# Fitting a nanobody to a DUF3846 domain-containing protein

The nanobody covers a surface of its target, a DUF3846 domain-containing protein, that combines a C-terminal helical stretch rich in hydrophobic side chains with a neighbouring patch of strands, an acidic loop and a short helix.

Target sequence: MKKETTIKVLMVEPGEHPKEVTLDNNLDALQKAVSIGCEDQGLIEIIGLEDGICLLCNEEGKLLQLEGNRRVGDDIITGVFYILGEDGDGELTSLPQEAMDRYKERFGEPKRYTQSEIDKAMVMRFFYG

Starting nanobody: QVQLVESGGGLVQAGGSLRLSCAASGSSLIFIGMGWYRQAPGKQRDFLAVILISGYEDYADSVKGRFTISRDNAKNTAYLQMNSLKVEDTAVYYCAAKGDSRGNRLYWGQGTQVTVSS

Here is the predicted structure of the unmutated complex.
Amino acid sequence: MKKETTIKVLMVEPGEHPKEVTLDNNLDALQKAVSIGCEDQGLIEIIGLEDGICLLCNEEGKLLQLEGNRRVGDDIITGVFYILGEDGDGELTSLPQEAMDRYKERFGEPKRYTQSEIDKAMVMRFFYG
Amino acid sequence: QVQLVESGGGLVQAGGSLRLSCAASGSSLIFIGMGWYRQAPGKQRDFLAVILISGYEDYADSVKGRFTISRDNAKNTAYLQMNSLKVEDTAVYYCAAKGDSRGNRLYWGQGTQVTVSS
């Protein structure tokens, strides 16, 4: 299947309501998208959420101590992240509209996290495990 | 290839002190956290202490007040200062470190023996 050159995704920023945005579907654009507010352009991390749906964030968000955004499972994601689609070949795709609506609701309430809350979550997840 | 190497273990009398070191080598990787664990024969590995890159520290209740974790980011090294040692502190002590990847895996050292005699 041909790779989509632009993709419609859900953008989730710390302290903001989620919104639909369009991203260019190439590495440079994705790296820029996760590096908003960062001194340098970061590396991307892709986290599977459910069949055909994943999360895109800054790989170094915790190392850079980016602002806590939302809790996802037993982790607190730091910095901006995006919810997007993934096909059976591992290519990133637009988020289907039904998923767009579900994740808008899931992340609808902005959250703020203290560094202490982020640290406690990291300890519980990685060191008590 | 990342390697964690513990040192500073040995034989010490009850009431004494030891300082363990854990040096990371083979990489310039910065760890988001480093921690210490111990395992006595026939027992499960127990969490002791952790220090995160933010400076946040956490301790198991059994060692709180007696053990202090610290790190030197420039040397990529963690330390465990152990005071008021008891015979029940006898174990192999392991260093662990977490890289910045999302995966839950820790890097582990090979361990250093600490033996506390009465």
């Amino acid at each position: 299947m041909k790779k989509e050159t632009t993709i419609k995704v859900l953008m989730v920023e710390p302290g903001e309501h989620p919104k639909e945005v369009t991203l260019d579907n190439n590495l440079d654009a994705l790296q820029k998208a996760v590096s908003i507010g960062c001194e340098d352009q970061g590396l991307i991390e892709i986290i599977g959420l459910e069949d055909g749906i994943c999360l895109l964030c800054n790989e170094e968000g915790k190392l850079l101590q980016l602002e806590g955004n939302r809790r996802v499972g037993d982790d607190i994601i730091t910095g901006v992240f995006y919810i997007l689609g993934e096909d059976g070949d591992g290519e990133l795709t637009s988020l289907p509209q039904e998923a767009m609506d579900r994740y808008k609701e899931r992340f609808g309430e902005p959250k703020r996290y203290t560094q202490s809350e982020i640290d406690k979550a990291m300890v519980m997840r990685f060191f008590y495990g | 290839q990342v390697q964690l190497v513990e040192s500073g273990g040995g034989l010490v009398q009850a009431g004494g002190s030891l300082r363990l070191s854990c040096a990371a080598s083979g990489s310039s990787l910065i760890f988001i956290g480093m921690g210490w664990y111990r395992q006595a024969p026939g027992k499960q590995r127990d969490f002791l202490a952790v220090i995160l890159i933010s400076g946040y520290e956490d301790y198991a209740d059994s060692v709180k007040g007696r053990f202090t974790i610290s790190r030197d980011n420039a040397k990529n090294t963690a330390y465990l200062q152990m005071n008021s040692l008891k015979v029940e502190d006898t174990a192999v002590y392991y260093c662990a470190a977490k890289g910045d990847s999302r995966g839950n895996r820790l890097y582990w050292g090979q361990g250093t023996q600490v033996t506390v005699s009465s």

Numbering is sequential along each chain and follows no antibody scheme. Initially, the binder's CDR2 and framework lie along target Q115 to Y128, CDR1 touches target L63, and CDR3 reaches target E45 and D75.

All structures and outcomes here are computed predictions, with nothing measured experimentally. Every mutation is made in the binder, on the parent sequence, meaning the best design so far.

## Variant 1

Problem: If I to R at position 30, S to T at position 54 and G to S at position 103 are the only changes, does binding remain the same?

Solution: No, predicted binding increases, and this becomes the parent sequence. T54 keeps serine's hydrogen bond to target D119 and adds packing against target Q65, Q115 and D119. R30 rests on target L63 as isoleucine does, while S103 only grazes the target. Threonine's extra methyl may help, but no mutation can be credited alone.

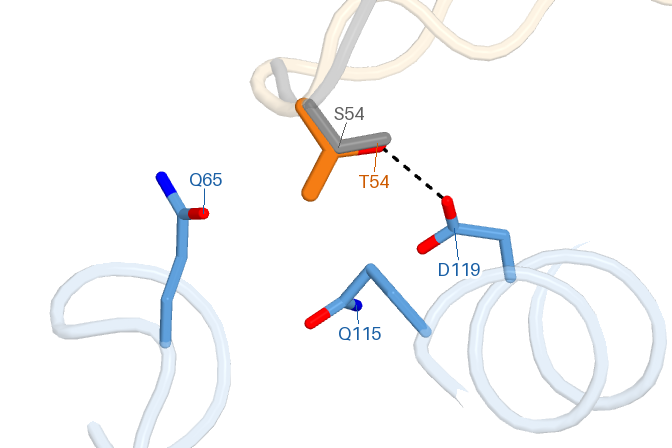
S to T at position 54 beside target Q65, Q115 and D119, with the old side chain gray, the new one orange and target residues blue. Dashes in these pictures mark polar contacts in a single prediction; some don't hold up in repeat predictions, and the text doesn't count them.

## Variant 2

Problem: Should Y to E at position 56 be considered a gain-of-binding mutation?

Solution: No, it is predicted to lose binding heavily. Y56 lies against target D119, K120 and V123. The variant cannot be placed reliably, so its contacts are unknown. Glutamate plausibly sacrifices the ring's packing while bringing negative charge near target D119.

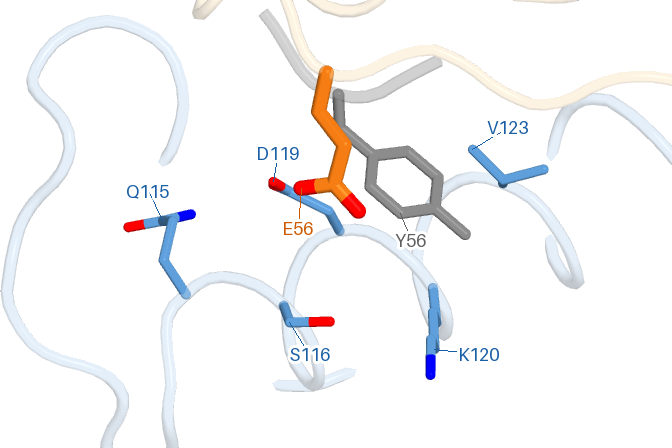
Y to E at position 56, overlaid on the parent's pose, near target D119, K120 and V123.

## Variant 3

Problem: Does T to R at position 54 improve complementarity with the target?

Solution: No, modelled binding worsens greatly. Arginine hydrogen-bonds to target Q65 but gives up threonine's bond and packing with target D119, and binder I32 loses target M122. A small hydroxyl-bearing residue seems better suited here.

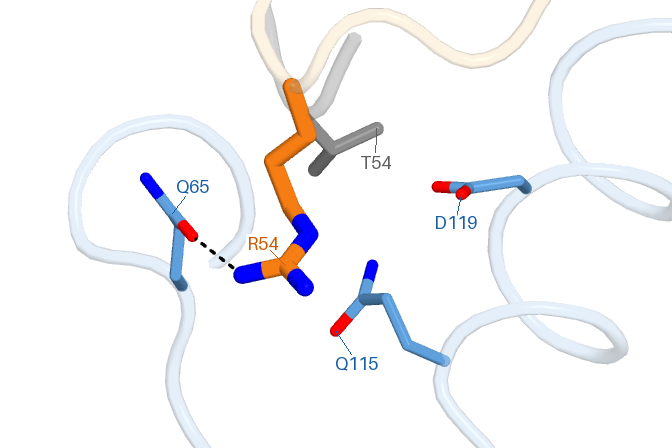
T to R at position 54, with target Q65, Q115 and D119.

## Variant 4

Problem: Is complex formation favoured or disfavoured by I to T at position 32?

Solution: Neither; the prediction is about the same, so the parent sequence stays. Both residues touch target K62, L63 and M122, suggesting that a compact, branched shape suffices at this CDR1 position.

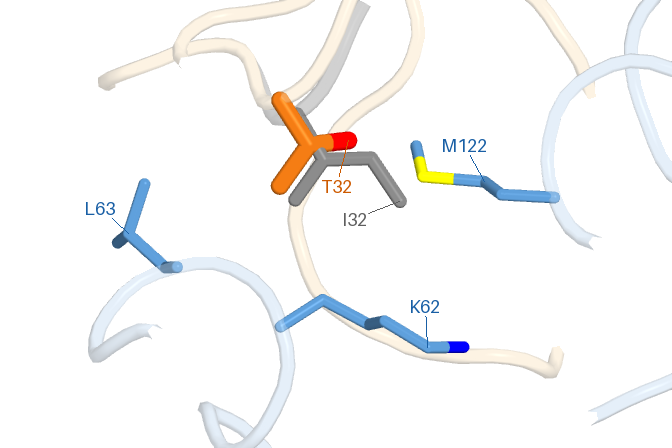
I to T at position 32, with target K62, L63 and M122.

## Variant 5

Problem: Does S to P at position 101 lose or gain affinity relative to the parent sequence?

Solution: It loses predicted affinity. Neither residue makes much contact, but neighbouring R102 loses its backbone hydrogen bond to target E45 and its contact with target I77, while binder I32 loses target K62. Proline may bend CDR3 unfavourably here.

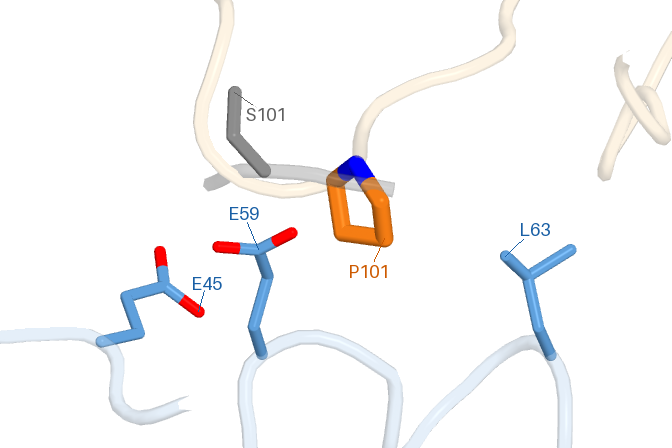
S to P at position 101, with target E45, E59 and L63.

## Variant 6

Problem: If R to Y at position 102 is the only difference from the parent sequence, does binding stay the same?

Solution: No, computed binding increases, and Y102 is carried forward. Arginine forms a salt bridge with target D75 but sits near the target's positive K62 and R125. Tyrosine keeps the packing against target E45, I47, D75 and I77, adds target C57 and K62, and hydrogen-bonds to the backbone of target T78. Binder S101 also gains hydrogen bonds to target E59. A neutral ring probably fills this site without charge repulsion.

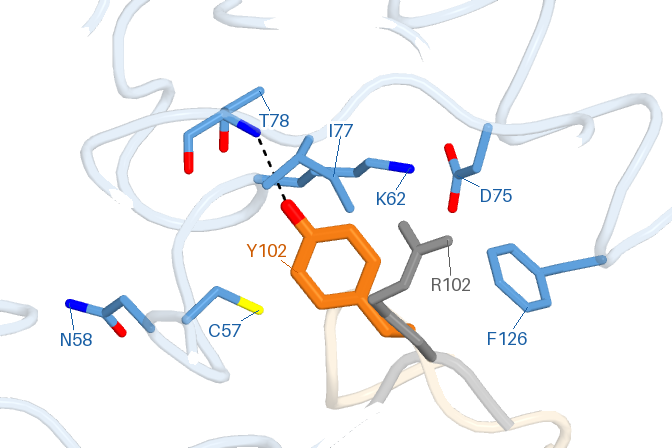
R to Y at position 102, with target C57, K62, D75, I77 and T78.

## Variant 7

Problem: Do G to Y at position 33, L to V at position 52 and L to H at position 106 make a gain-of-binding variant?

Solution: No, predicted binding falls sharply. Y33 reaches target M122, but V52 loses target V123, and H106 lacks leucine's hold on target F127. The pose shifts, separating binder F47 and D58 from target Y128. Crowding by the new tyrosine is possible, though the mutations' effects cannot be separated.

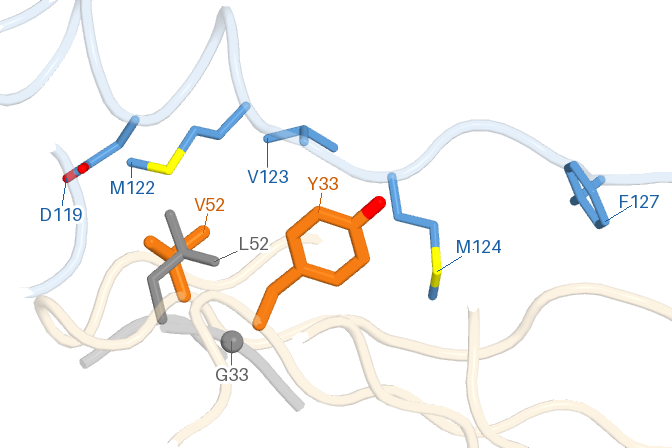
L to V at position 52 and G to Y at position 33, with target D119, M122, V123 and F127.

## Variant 8

Problem: Does D to P at position 100 improve the fit at the interface?

Solution: Yes, modelled binding improves, and P100 joins the parent sequence. Its contact moves from target E59 to E60. Binder Y102 gains hydrogen bonds to target E45 and T78, while binder S101 trades its bonds to target E59 for packing. Removing an acid beside this acidic loop may help, as may stiffening CDR3.

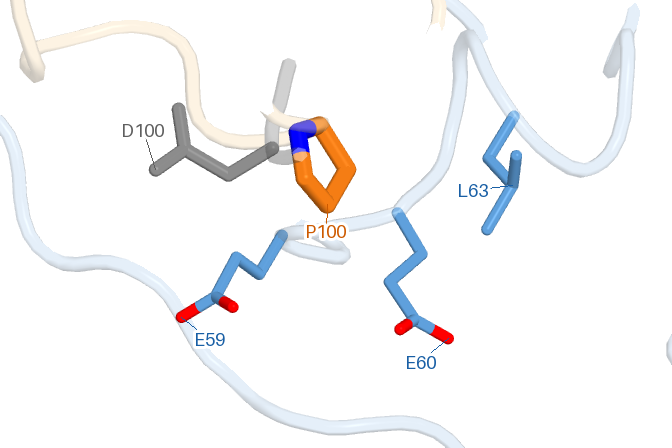
D to P at position 100, with target E59, E60 and L63.

## Variant 9

Problem: Does L to G at position 52 favour or disfavour complex formation?

Solution: Neither, by prediction, so L52 stays. Leucine's packing against target D119, M122 and V123 disappears, but the backbones of binder I53 and T54 gain hydrogen bonds to target D119, and binder K98 reaches target M122. These contacts may compensate.

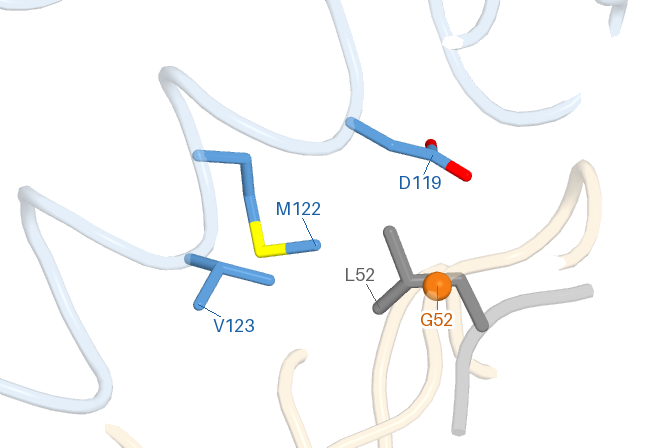
L to G at position 52, with target D119, M122 and V123.

## Variant 10

Problem: Can you tell whether N to I at position 104 loses or gains affinity?

Solution: Expected affinity is about unchanged, and N104 stays. Both residues merely brush target F126. A new hydrogen bond from binder S101 to target E45 brings no evident benefit.

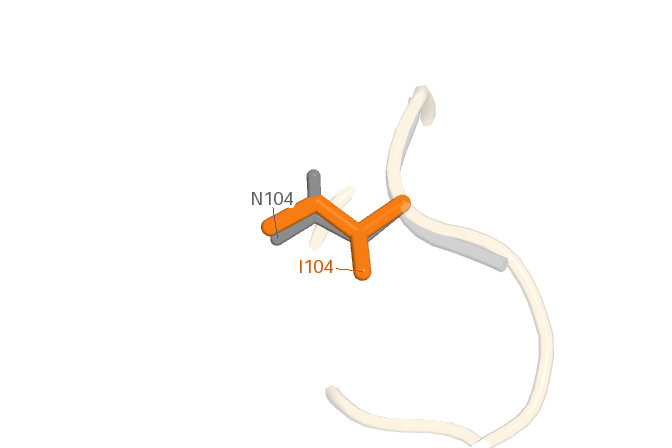
N to I at position 104, with no target residue close enough to draw.

## Variant 11

Problem: With I to Y at position 53 as the only change, does binding remain the same?

Solution: Yes, predicted binding is about the same, and I53 stays. Either side chain lies against target L63, so the ring apparently adds little. Binder T54 loses target Q65 without obvious cost.

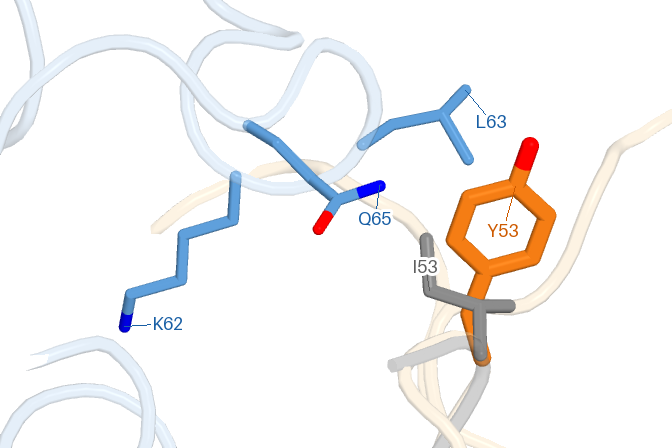
I to Y at position 53, with target K62, L63 and Q65.

## Variant 12

Problem: Does I to F at position 32 count as a gain-of-binding mutation?

Solution: No, computed binding declines. Isoleucine nestles against target K62, L63 and M122, whereas phenylalanine finds no stable contact. Binder F31 replaces R30 against target L63, and binder Y102 loses a hydrogen bond to target T78. Since threonine is tolerated, the ring is probably too bulky.

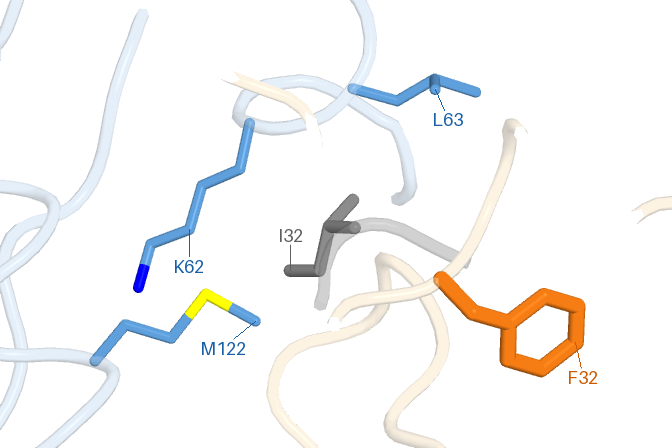
I to F at position 32, with target K62, L63 and M122.

## Variant 13

Problem: Do Y to T at position 56, Y to F at position 102 and N to L at position 104 improve complementarity?

Solution: No, predicted binding worsens. T56 hydrogen-bonds to target D119 but loses target K120 and V123. F102, lacking the hydroxyl, loses the bonds to target T78 and packing against target E45, C57 and K62. L104 gains contact with target R125 and F126, apparently too little to compensate. No single mutation can be blamed.

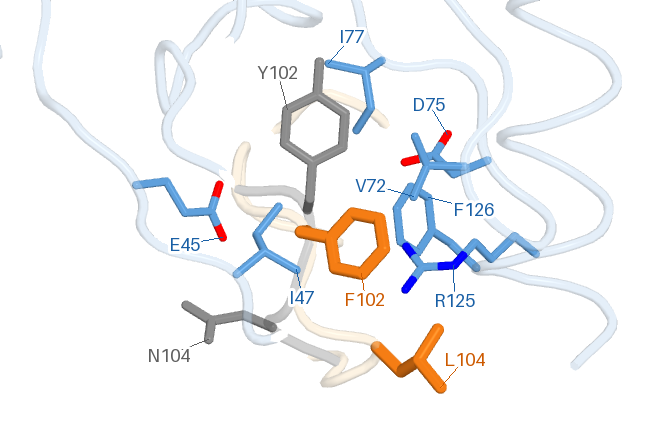
Y to F at position 102 and N to L at position 104, with target I47, D75, I77, R125 and F126.

## Variant 14

Problem: Is complex formation favoured or disfavoured by Y to F at position 56?

Solution: Neither; modelled formation is essentially unaffected, and Y56 stays. Phenylalanine preserves the contacts with target D119, K120 and V123, suggesting that the ring matters more than the hydroxyl.

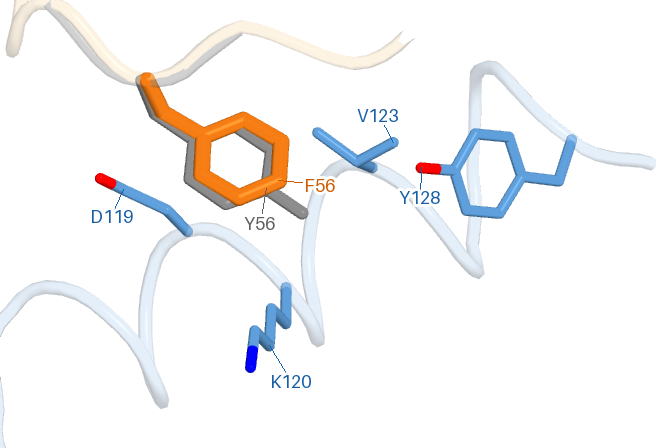
Y to F at position 56, with target D119, K120 and V123.

## Variant 15

Problem: Does Y to R at position 102 gain or lose affinity against the parent sequence?

Solution: It loses predicted affinity. The salt bridge to target D75 returns, but so does the closeness to the target's positive K62 and R125. Hydrogen bonds to target T78 vanish, as do those from binder S103 to target E45. This supports the interpretation of variant 6.

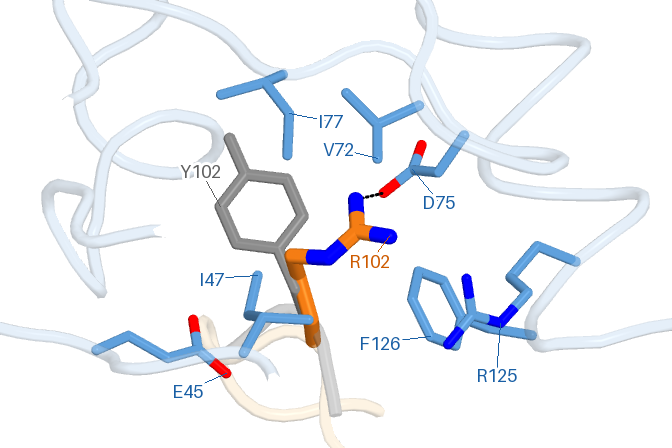
Y to R at position 102, with target E45, D75, I77 and R125.

## Variant 16

Problem: If N to M at position 104 is the only difference, does binding remain the same?

Solution: Yes, computed binding is about the same, and N104 stays. Methionine, like asparagine, only skims target F126, so this position seems peripheral.

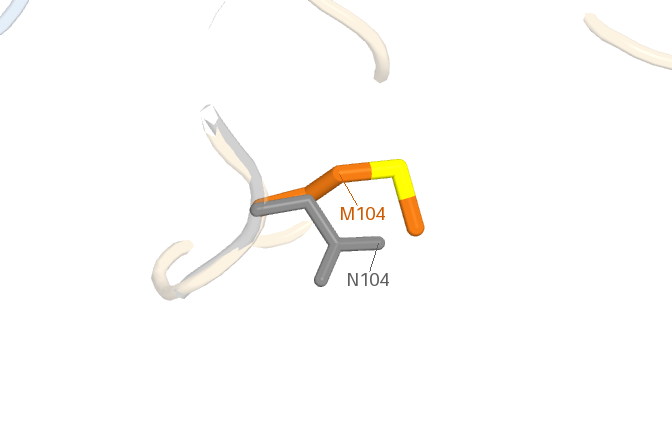
N to M at position 104, with no target residue near enough to show.

## What this target wants

The best design is variant 8, predicted to bind far better than the start, with a confidently modelled interface. It carries R30, T54, P100, Y102 and S103.

Final sequence: QVQLVESGGGLVQAGGSLRLSCAASGSSLRFIGMGWYRQAPGKQRDFLAVILITGYEDYADSVKGRFTISRDNAKNTAYLQMNSLKVEDTAVYYCAAKGPSYSNRLYWGQGTQVTVSS

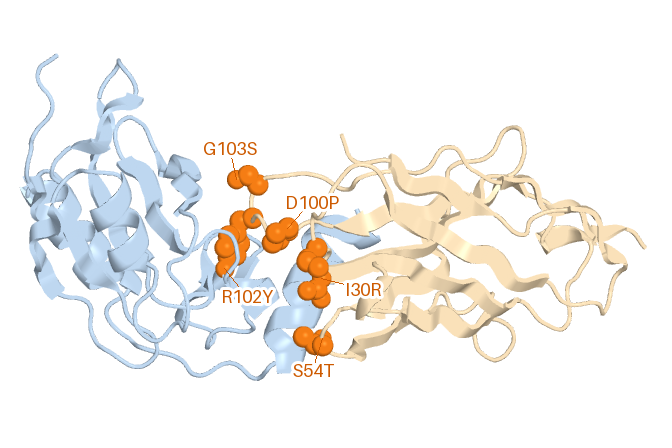
The final complex, with the target pale blue, the binder pale orange and side chains that differ from the start as orange spheres.

Along the target's C-terminal helical stretch, the predictions favour a small hydroxyl-bearing residue at binder position 54, bonded to target D119, and an aromatic ring at position 56. Binder Y37, F47, V50, D58, K98 and L106 together cover target F126 to Y128, though none is tested alone. Against the strands and acidic loop, the predictions favour tyrosine at binder position 102, reaching target T78, and proline at 100. Binder position 32 suits a compact, branched residue, while 52, 53 and 104 tolerate the single mutations tried.

The predictions argue against arginine at binder position 54 or 102, glutamate at 56, phenylalanine at 32, proline at 101, and the combinations in variants 7 and 13.